Substitutions in an antibody Fv modelled against a Plesiomonas DNA-binding protein

The target was a sigma factor-like helix-turn-helix DNA-binding protein from Plesiomonas: MCDHSLISVFHKCFPALTENQAKCAYLYAKGLSSAQIAKIIGTSRQNIDKHLHASAKKMSTSLSNLRLSVPLDITLFMLQRLDKT

The starting Fv, numbered sequentially along each chain, was: VH: QVQLVQSGAEVKKPGSSVKVSCKASGGSIYDSYISWVRQAPGQGLEWMGGINIKYDWLNYAQKFQGRVTITADESTSTAYMELSSLRSEDTAVYYCARGSGYDDDDDDDDDDDTPIWGQGTTVTVSS VL: QSALTQPASVSASPGQSITISCTGTSSDVGDDNDFSWYQQHPGKAPKLLIFDNTRRPSGVSHRFSGSKSGNTASLTISGLQAEDEADYYCASEDLDDRWVFGTGTKVTVL

All structures and effects on binding were computational predictions, not measurements.

The first mutant changed VH tyrosine 55 to glutamine, VH tryptophan 57 to glutamate and VL aspartate 94 to serine. The CDR-H2 aromatics had covered target Leu27, Ile40 and Ile41, while VL Asp94 grazed target His51. These substitutions were predicted to make the Fv bind worse. No reliable pose emerged, plausibly because polar side chains suited that hydrophobic patch poorly.

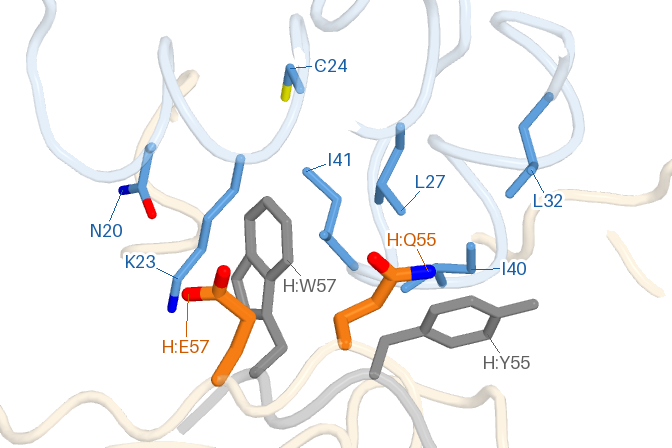
VH tryptophan 57 to glutamate and tyrosine 55 to glutamine, overlaid on the parent pose near target Leu27, Ile40 and Ile41, with old side chains gray, new ones orange and target residues blue. Each close-up shows one of several predicted models, with close polar atoms joined by dashes; some don't hold up in repeat predictions, and the text doesn't count them.

The second mutant changed VH aspartate 113 to asparagine, VL phenylalanine 51 to leucine and VL aspartate 96 to serine. The original residues had, respectively, formed a salt bridge with target Lys39, brushed Ser44 and hydrogen-bonded to Thr18. With the parent sequence as the baseline, predicted affinity was about unchanged. The pose shifted and both aspartate contacts disappeared, suggesting that neither was essential.

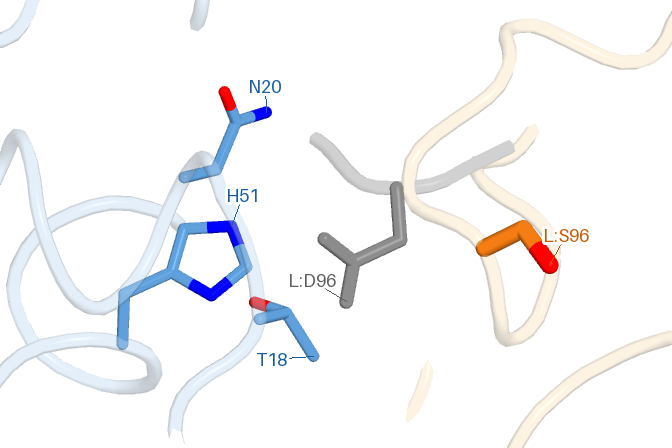
VL aspartate 96 to serine, with target Thr18, Asn20 and His51.

The third mutant changed VH tryptophan 57 to phenylalanine, VL glutamate 93 to aspartate and VL leucine 95 to serine. The tryptophan had rested on target Asn20, Lys23, Leu27 and Ile41. In CDR-L3, the glutamate had bonded to target Thr43 and the leucine had contacted Asn20, Ile41 and His51. The computed affinity far exceeded that of the parent sequence, and all three substitutions were carried forward. In a shifted pose, VH Phe57 kept most of the packing, while VL Asp93 hydrogen-bonded to target Thr43, Ser44 and Asn47. Smaller side chains may have let CDR-L3 settle against this polar surface.

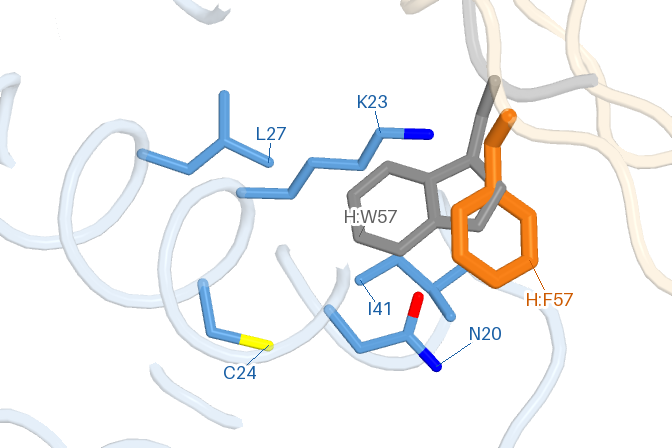
VH tryptophan 57 to phenylalanine, with target Asn20, Lys23, Leu27 and Ile41.

The fourth mutant changed VL aspartate 94 to histidine and VL tryptophan 99 to leucine. The aspartate's backbone had bonded to target Asn47, and the tryptophan had lain against target Thr43 while bonding to the Gly42 backbone. The pair left the Fv a far weaker predicted binder, without a dependable pose. Leucine lacks the indole's breadth and hydrogen-bond donor, although the histidine could also have been responsible.

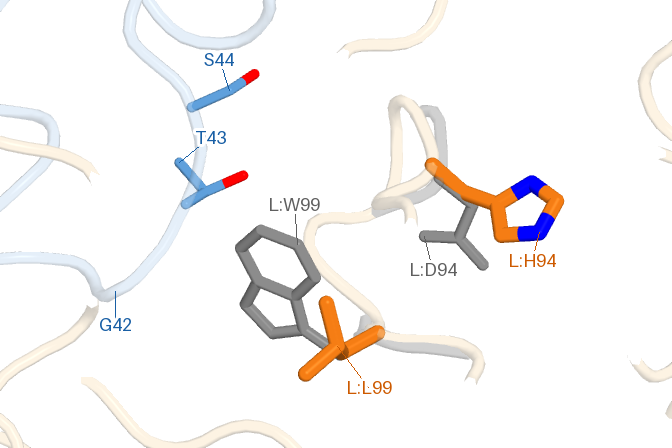
VL tryptophan 99 to leucine and aspartate 94 to histidine, with target Gly42, Thr43 and Ser44.

The fifth mutant changed VH asparagine 52 to tyrosine and VL aspartate 97 to lysine. The asparagine had bonded to the backbone of target Ile40, and the aspartate to target Asn20, Thr43, Asn47 and His51. The Fv was predicted to bind far worse and could not be placed with confidence. Charge reversal probably disrupted the aspartate's network, and the tyrosine may have added crowding.

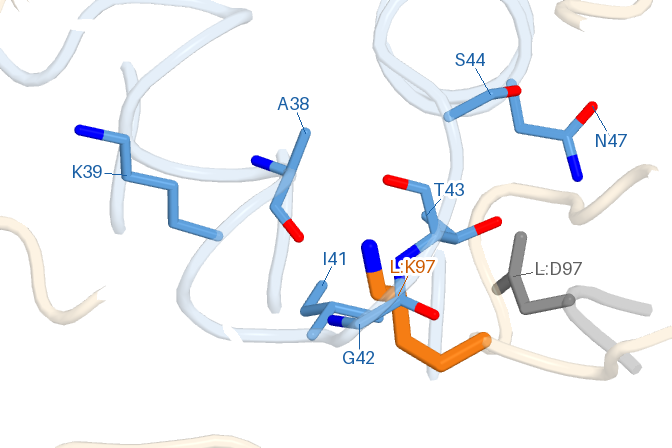
VL aspartate 97 to lysine, overlaid on the parent pose near target Thr43 and Asn47.

The sixth mutant changed VH tyrosine 33 to isoleucine and VH aspartate 56 to serine. The CDR-H1 tyrosine had covered target Ile41 and Gly42, and the aspartate's backbone had bonded to target Lys23. Modelled affinity stayed near the parent baseline. The isoleucine retained only target Gly42, but the serine met His4 and VH Phe57 reached Leu27, perhaps compensating.

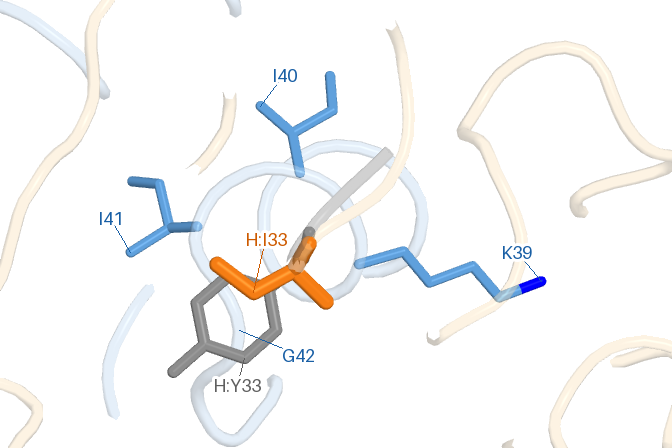
VH tyrosine 33 to isoleucine, with target Ile41 and Gly42.

The seventh mutant reverted VH phenylalanine 57 to tryptophan and changed VL aspartate 32 to valine. The phenylalanine had touched target Asn20, Lys23 and Ile41, and the aspartate's backbone had bonded to target Gln46. The predicted affinity roughly equalled that of the parent sequence. Tryptophan covered the same residues and bonded to the target Ile41 backbone, while valine only skimmed Gln46. Either aromatic therefore appeared acceptable at VH 57.

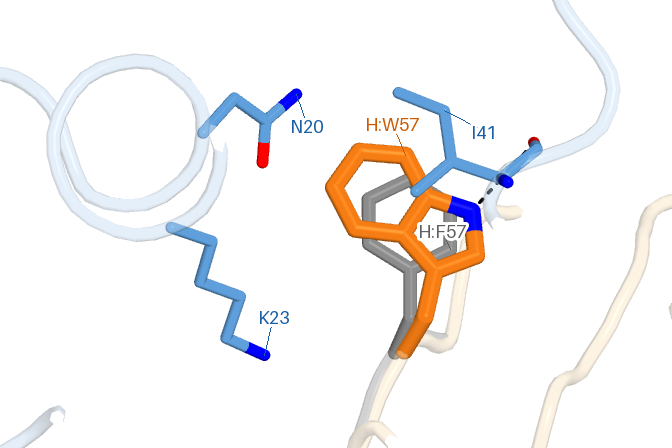
VH phenylalanine 57 to tryptophan, with target Asn20, Lys23 and Ile41.

The eighth mutant changed VH serine 100 to glutamate and VL tryptophan 99 to phenylalanine. The CDR-H3 serine had sat lightly against target Ala38, Lys39 and Gly42, and the tryptophan against Gly42 and Thr43. This left a much weaker predicted binder with no credible pose. Together with the earlier leucine, the result suggested a need for tryptophan at VL 99, although neither replacement was tested alone.

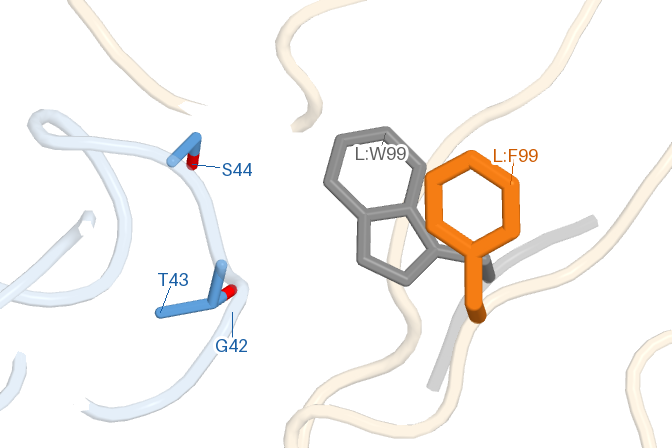
VL tryptophan 99 to phenylalanine, with target Gly42, Thr43 and Ser44.

The ninth mutant changed VH glycine 99 to isoleucine and VL aspartate 34 to glycine. The glycine had made no consistent target contact, and the CDR-L1 aspartate had pressed against target Ser44. The substitutions were predicted to make the Fv bind better, and both were retained. Neither new residue engaged the target appreciably, but the pose moved, bringing VH Tyr55, Phe57 and Ser100 against target Asp3, Ile7 and Thr43, respectively. The benefit was probably indirect.

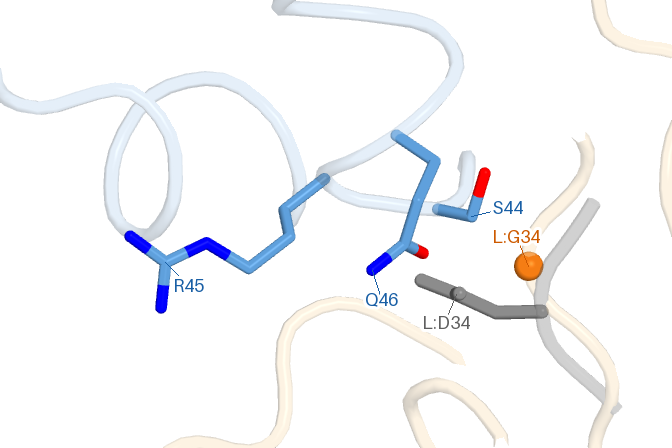
VL aspartate 34 to glycine, with target Ser44, Arg45 and Gln46.

The tenth mutant changed VH aspartate 113 to asparagine and VL arginine 55 to histidine. The aspartate had paired with target Lys39, while the arginine lay near the like-charged target Arg45. Against the new parent sequence, computed affinity remained at baseline. Both interactions vanished, so they may have cancelled, or neither mattered much.

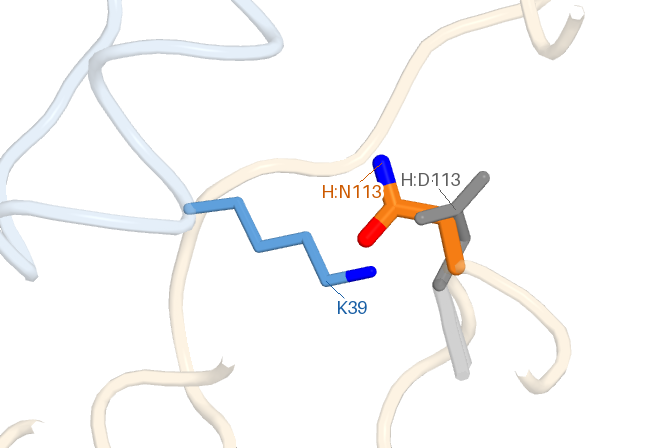
VH aspartate 113 to asparagine, with target Lys39.

The eleventh mutant changed VH serine 100 to glutamine, VH aspartate 103 to tryptophan and VH aspartate 112 to tryptophan. These positions had contacted target Gly42 and Thr43, Ala35, and Lys39, respectively. The expected affinity matched that of the parent sequence. The new side chains made little contact, but VH Asp104 bonded to target Ser33 and VH Asp105 paired with target Arg45. The acidic CDR-H3 seemed able to exchange one contact for another.

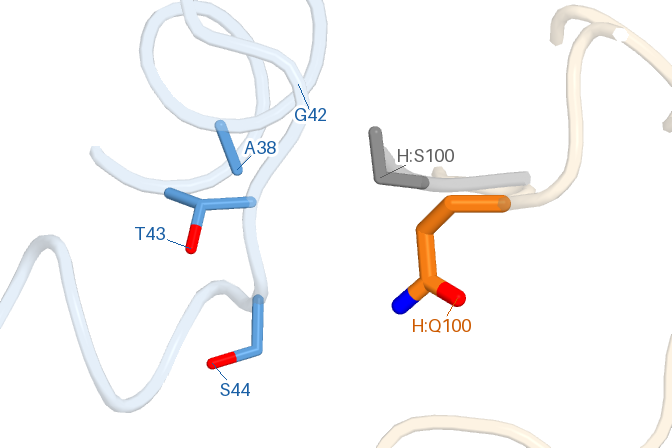
VH serine 100 to glutamine, with target Ala38, Gly42, Thr43 and Ser44.

The twelfth mutant changed VH asparagine 52 to tryptophan and VL aspartate 97 to lysine. As before, the asparagine had bonded to the target Ile40 backbone and the aspartate to target Asn20, Thr43, Asn47 and His51. The Fv became a far weaker predicted binder, lacking a trustworthy pose. Because the lysine again accompanied a bulky residue at VH 52, charge reversal and crowding could not be separated.

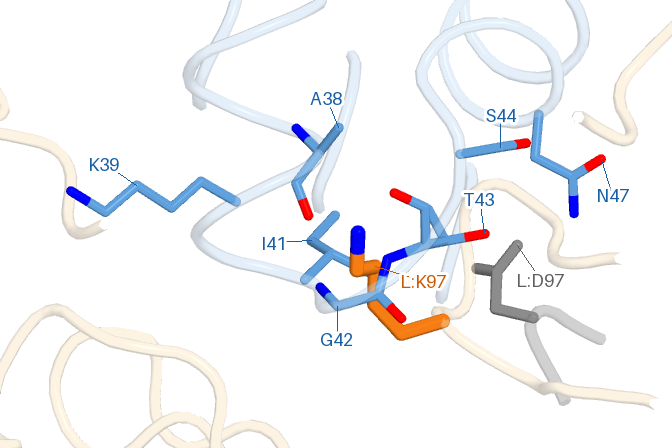
VL aspartate 97 to lysine, overlaid on the parent pose near target Ile41, Thr43 and Asn47.

The thirteenth mutant changed VL aspartate 52 to threonine and VL aspartate 93 to glutamine. The former had grazed target Arg45 and Gln46, and the latter had bonded to target Thr43, Ser44 and Asn47. The Fv was predicted to bind far worse. Threonine leaned on target Gln46, while glutamine bonded to Gly42 and Thr43. VL Asp32, Asp94 and Trp99 lost contacts with target Lys50, Asn47 and Thr43, respectively, so disturbance of neighbouring residues may have been the cause.

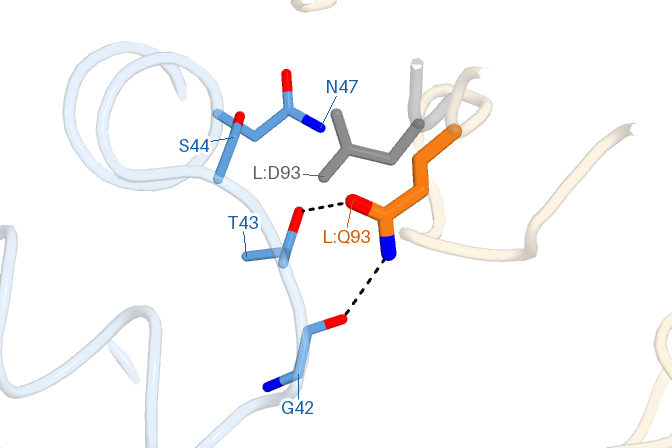
VL aspartate 93 to glutamine, with target Gly42, Thr43, Ser44 and Asn47.

The fourteenth mutant changed VH tyrosine 33 to leucine, VH aspartate 112 to asparagine and VL serine 95 to lysine. The tyrosine had covered target Ile41 and Gly42, the aspartate had paired with Lys39, and the serine had brushed Asn47 and His51. Predicted affinity fell below the parent baseline. Leucine and lysine kept their predecessors' contacts, and the lost salt bridge had been dispensable in the eleventh mutant, so the contacts did not explain the decline.

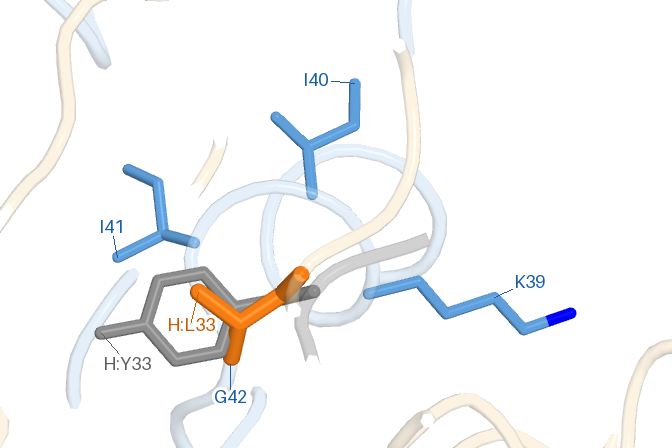
VH tyrosine 33 to leucine, with target Ile41 and Gly42.

The fifteenth mutant changed VL glycine 34 to asparagine and VL aspartate 93 to leucine. The glycine had lain just within reach of target Ser44 and Gln46, and the aspartate had bonded to Thr43, Ser44 and Asn47. The modelled affinity was comparable to that of the parent sequence. Asparagine bonded to target Gln46 and leucine packed against Thr43 and Ser44, suggesting that the aspartate's hydrogen bonds were replaceable.

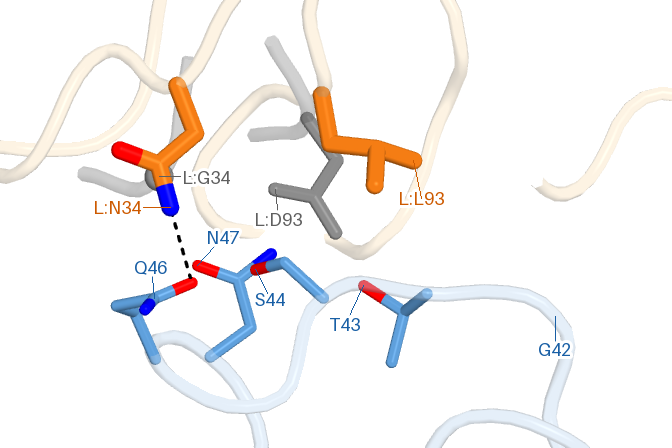
VL aspartate 93 to leucine and glycine 34 to asparagine, with target Thr43, Ser44, Gln46 and Asn47.

The sixteenth mutant changed VH tyrosine 33 to phenylalanine and VL aspartate 93 to serine. The tyrosine had rested on target Ile41 and Gly42, and the aspartate had engaged Thr43, Ser44 and Asn47. The pair left the Fv a stronger predicted binder and was carried forward. Phenylalanine preserved the packing, while serine bonded only to target Thr43. VH Tyr102 gained target Ala35 and Ala38, and VL Asp97 reached target Ile41. This added packing may have outweighed the lost polar contacts.

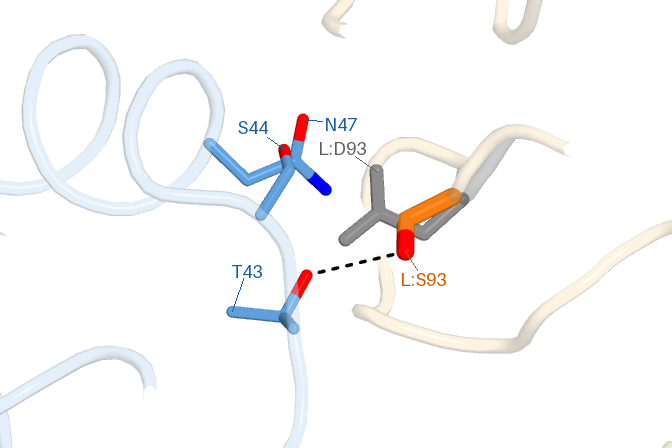
VL aspartate 93 to serine, with target Thr43, Ser44 and Asn47.

The seventeenth mutant changed VH asparagine 52 to glycine and VH phenylalanine 57 to leucine. The asparagine had bonded to the target Ile40 backbone, and the ring had touched target Ile7, Lys23, Ile40 and Ile41. The Fv was predicted to bind worse. Glycine lost the hydrogen bond and leucine reached only target Lys23, which probably loosened CDR-H2 on the hydrophobic patch.

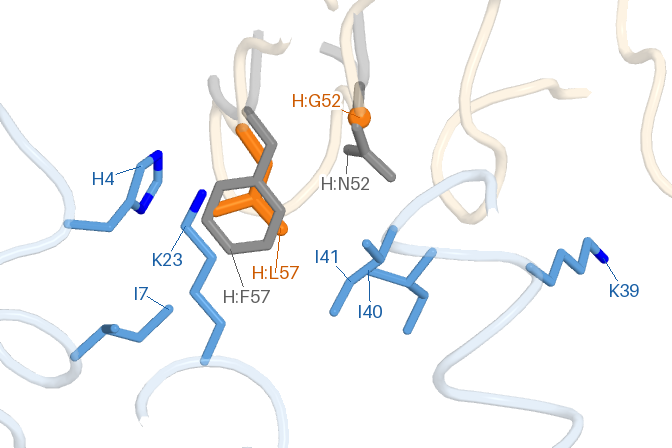
VH phenylalanine 57 to leucine and asparagine 52 to glycine, with target Ile7, Lys23, Ile40 and Ile41.

The eighteenth mutant changed VH aspartate 103 to tyrosine and VL serine 93 to phenylalanine. The aspartate had paired with target Lys39, and the serine had bonded to target Thr43. Computed affinity held near the parent baseline. Tyrosine only grazed target Arg45, while phenylalanine spread over Gly42, Thr43 and Ser44. VL Trp99 lost its bond to target Gly42, implying that this bond alone did not explain the apparent need for tryptophan.

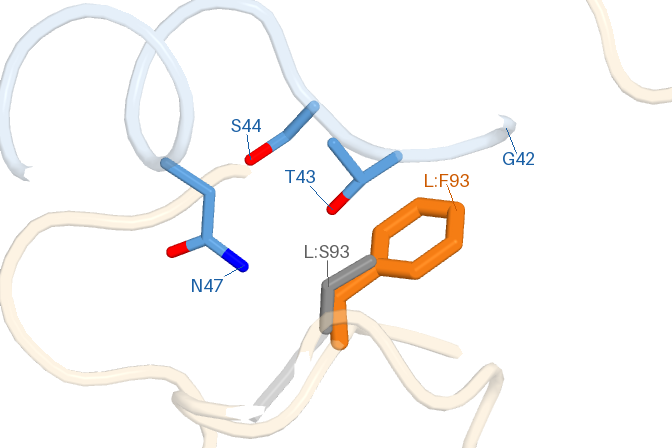
VL serine 93 to phenylalanine, with target Gly42, Thr43, Ser44 and Asn47.

The best design was the sixteenth mutant: VH: QVQLVQSGAEVKKPGSSVKVSCKASGGSIYDSFISWVRQAPGQGLEWMGGINIKYDFLNYAQKFQGRVTITADESTSTAYMELSSLRSEDTAVYYCARISGYDDDDDDDDDDDTPIWGQGTTVTVSS VL: QSALTQPASVSASPGQSITISCTGTSSDVGDDNGFSWYQQHPGKAPKLLIFDNTRRPSGVSHRFSGSKSGNTASLTISGLQAEDEADYYCASSDSDDRWVFGTGTKVTVL

It differed from the start at VH Phe33, Phe57 and Ile99 and VL Gly34, Ser93 and Ser95. It was predicted to bind far better, although its modelled interface was only moderately confident.

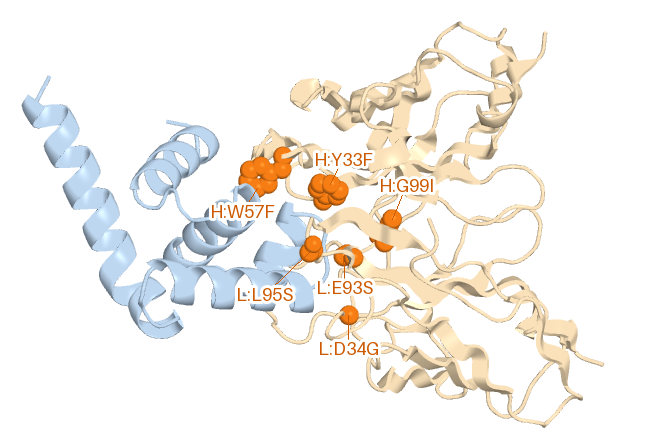
The final complex, with the target pale blue, the Fv pale orange and side chains that differ from the start as orange spheres.

Overall, the predictions favored aromatics at VH 55 and 57 over the target's Leu27, Ile40 and Ile41 patch, phenylalanine at VH 33 over target Ile41 and Gly42, and asparagine at VH 52 for the target Ile40 backbone. In CDR-L3, they favored VL Asp97 among target Asn20, Thr43, Asn47 and His51, VL Trp99 against target Gly42 and Thr43, and serines at VL 93 and 95, although VL 93 also accepted hydrophobic residues. Individual CDR-H3 salt bridges to target Lys39 appeared expendable. Since substitutions were always combined, these assignments remained inferences. The predictions argued most against lysine at VL 97 with bulk at VH 52, smaller residues at VL 99, and glutamine at VL 93 with threonine at VL 52, and also against removing the CDR-H2 aromatics.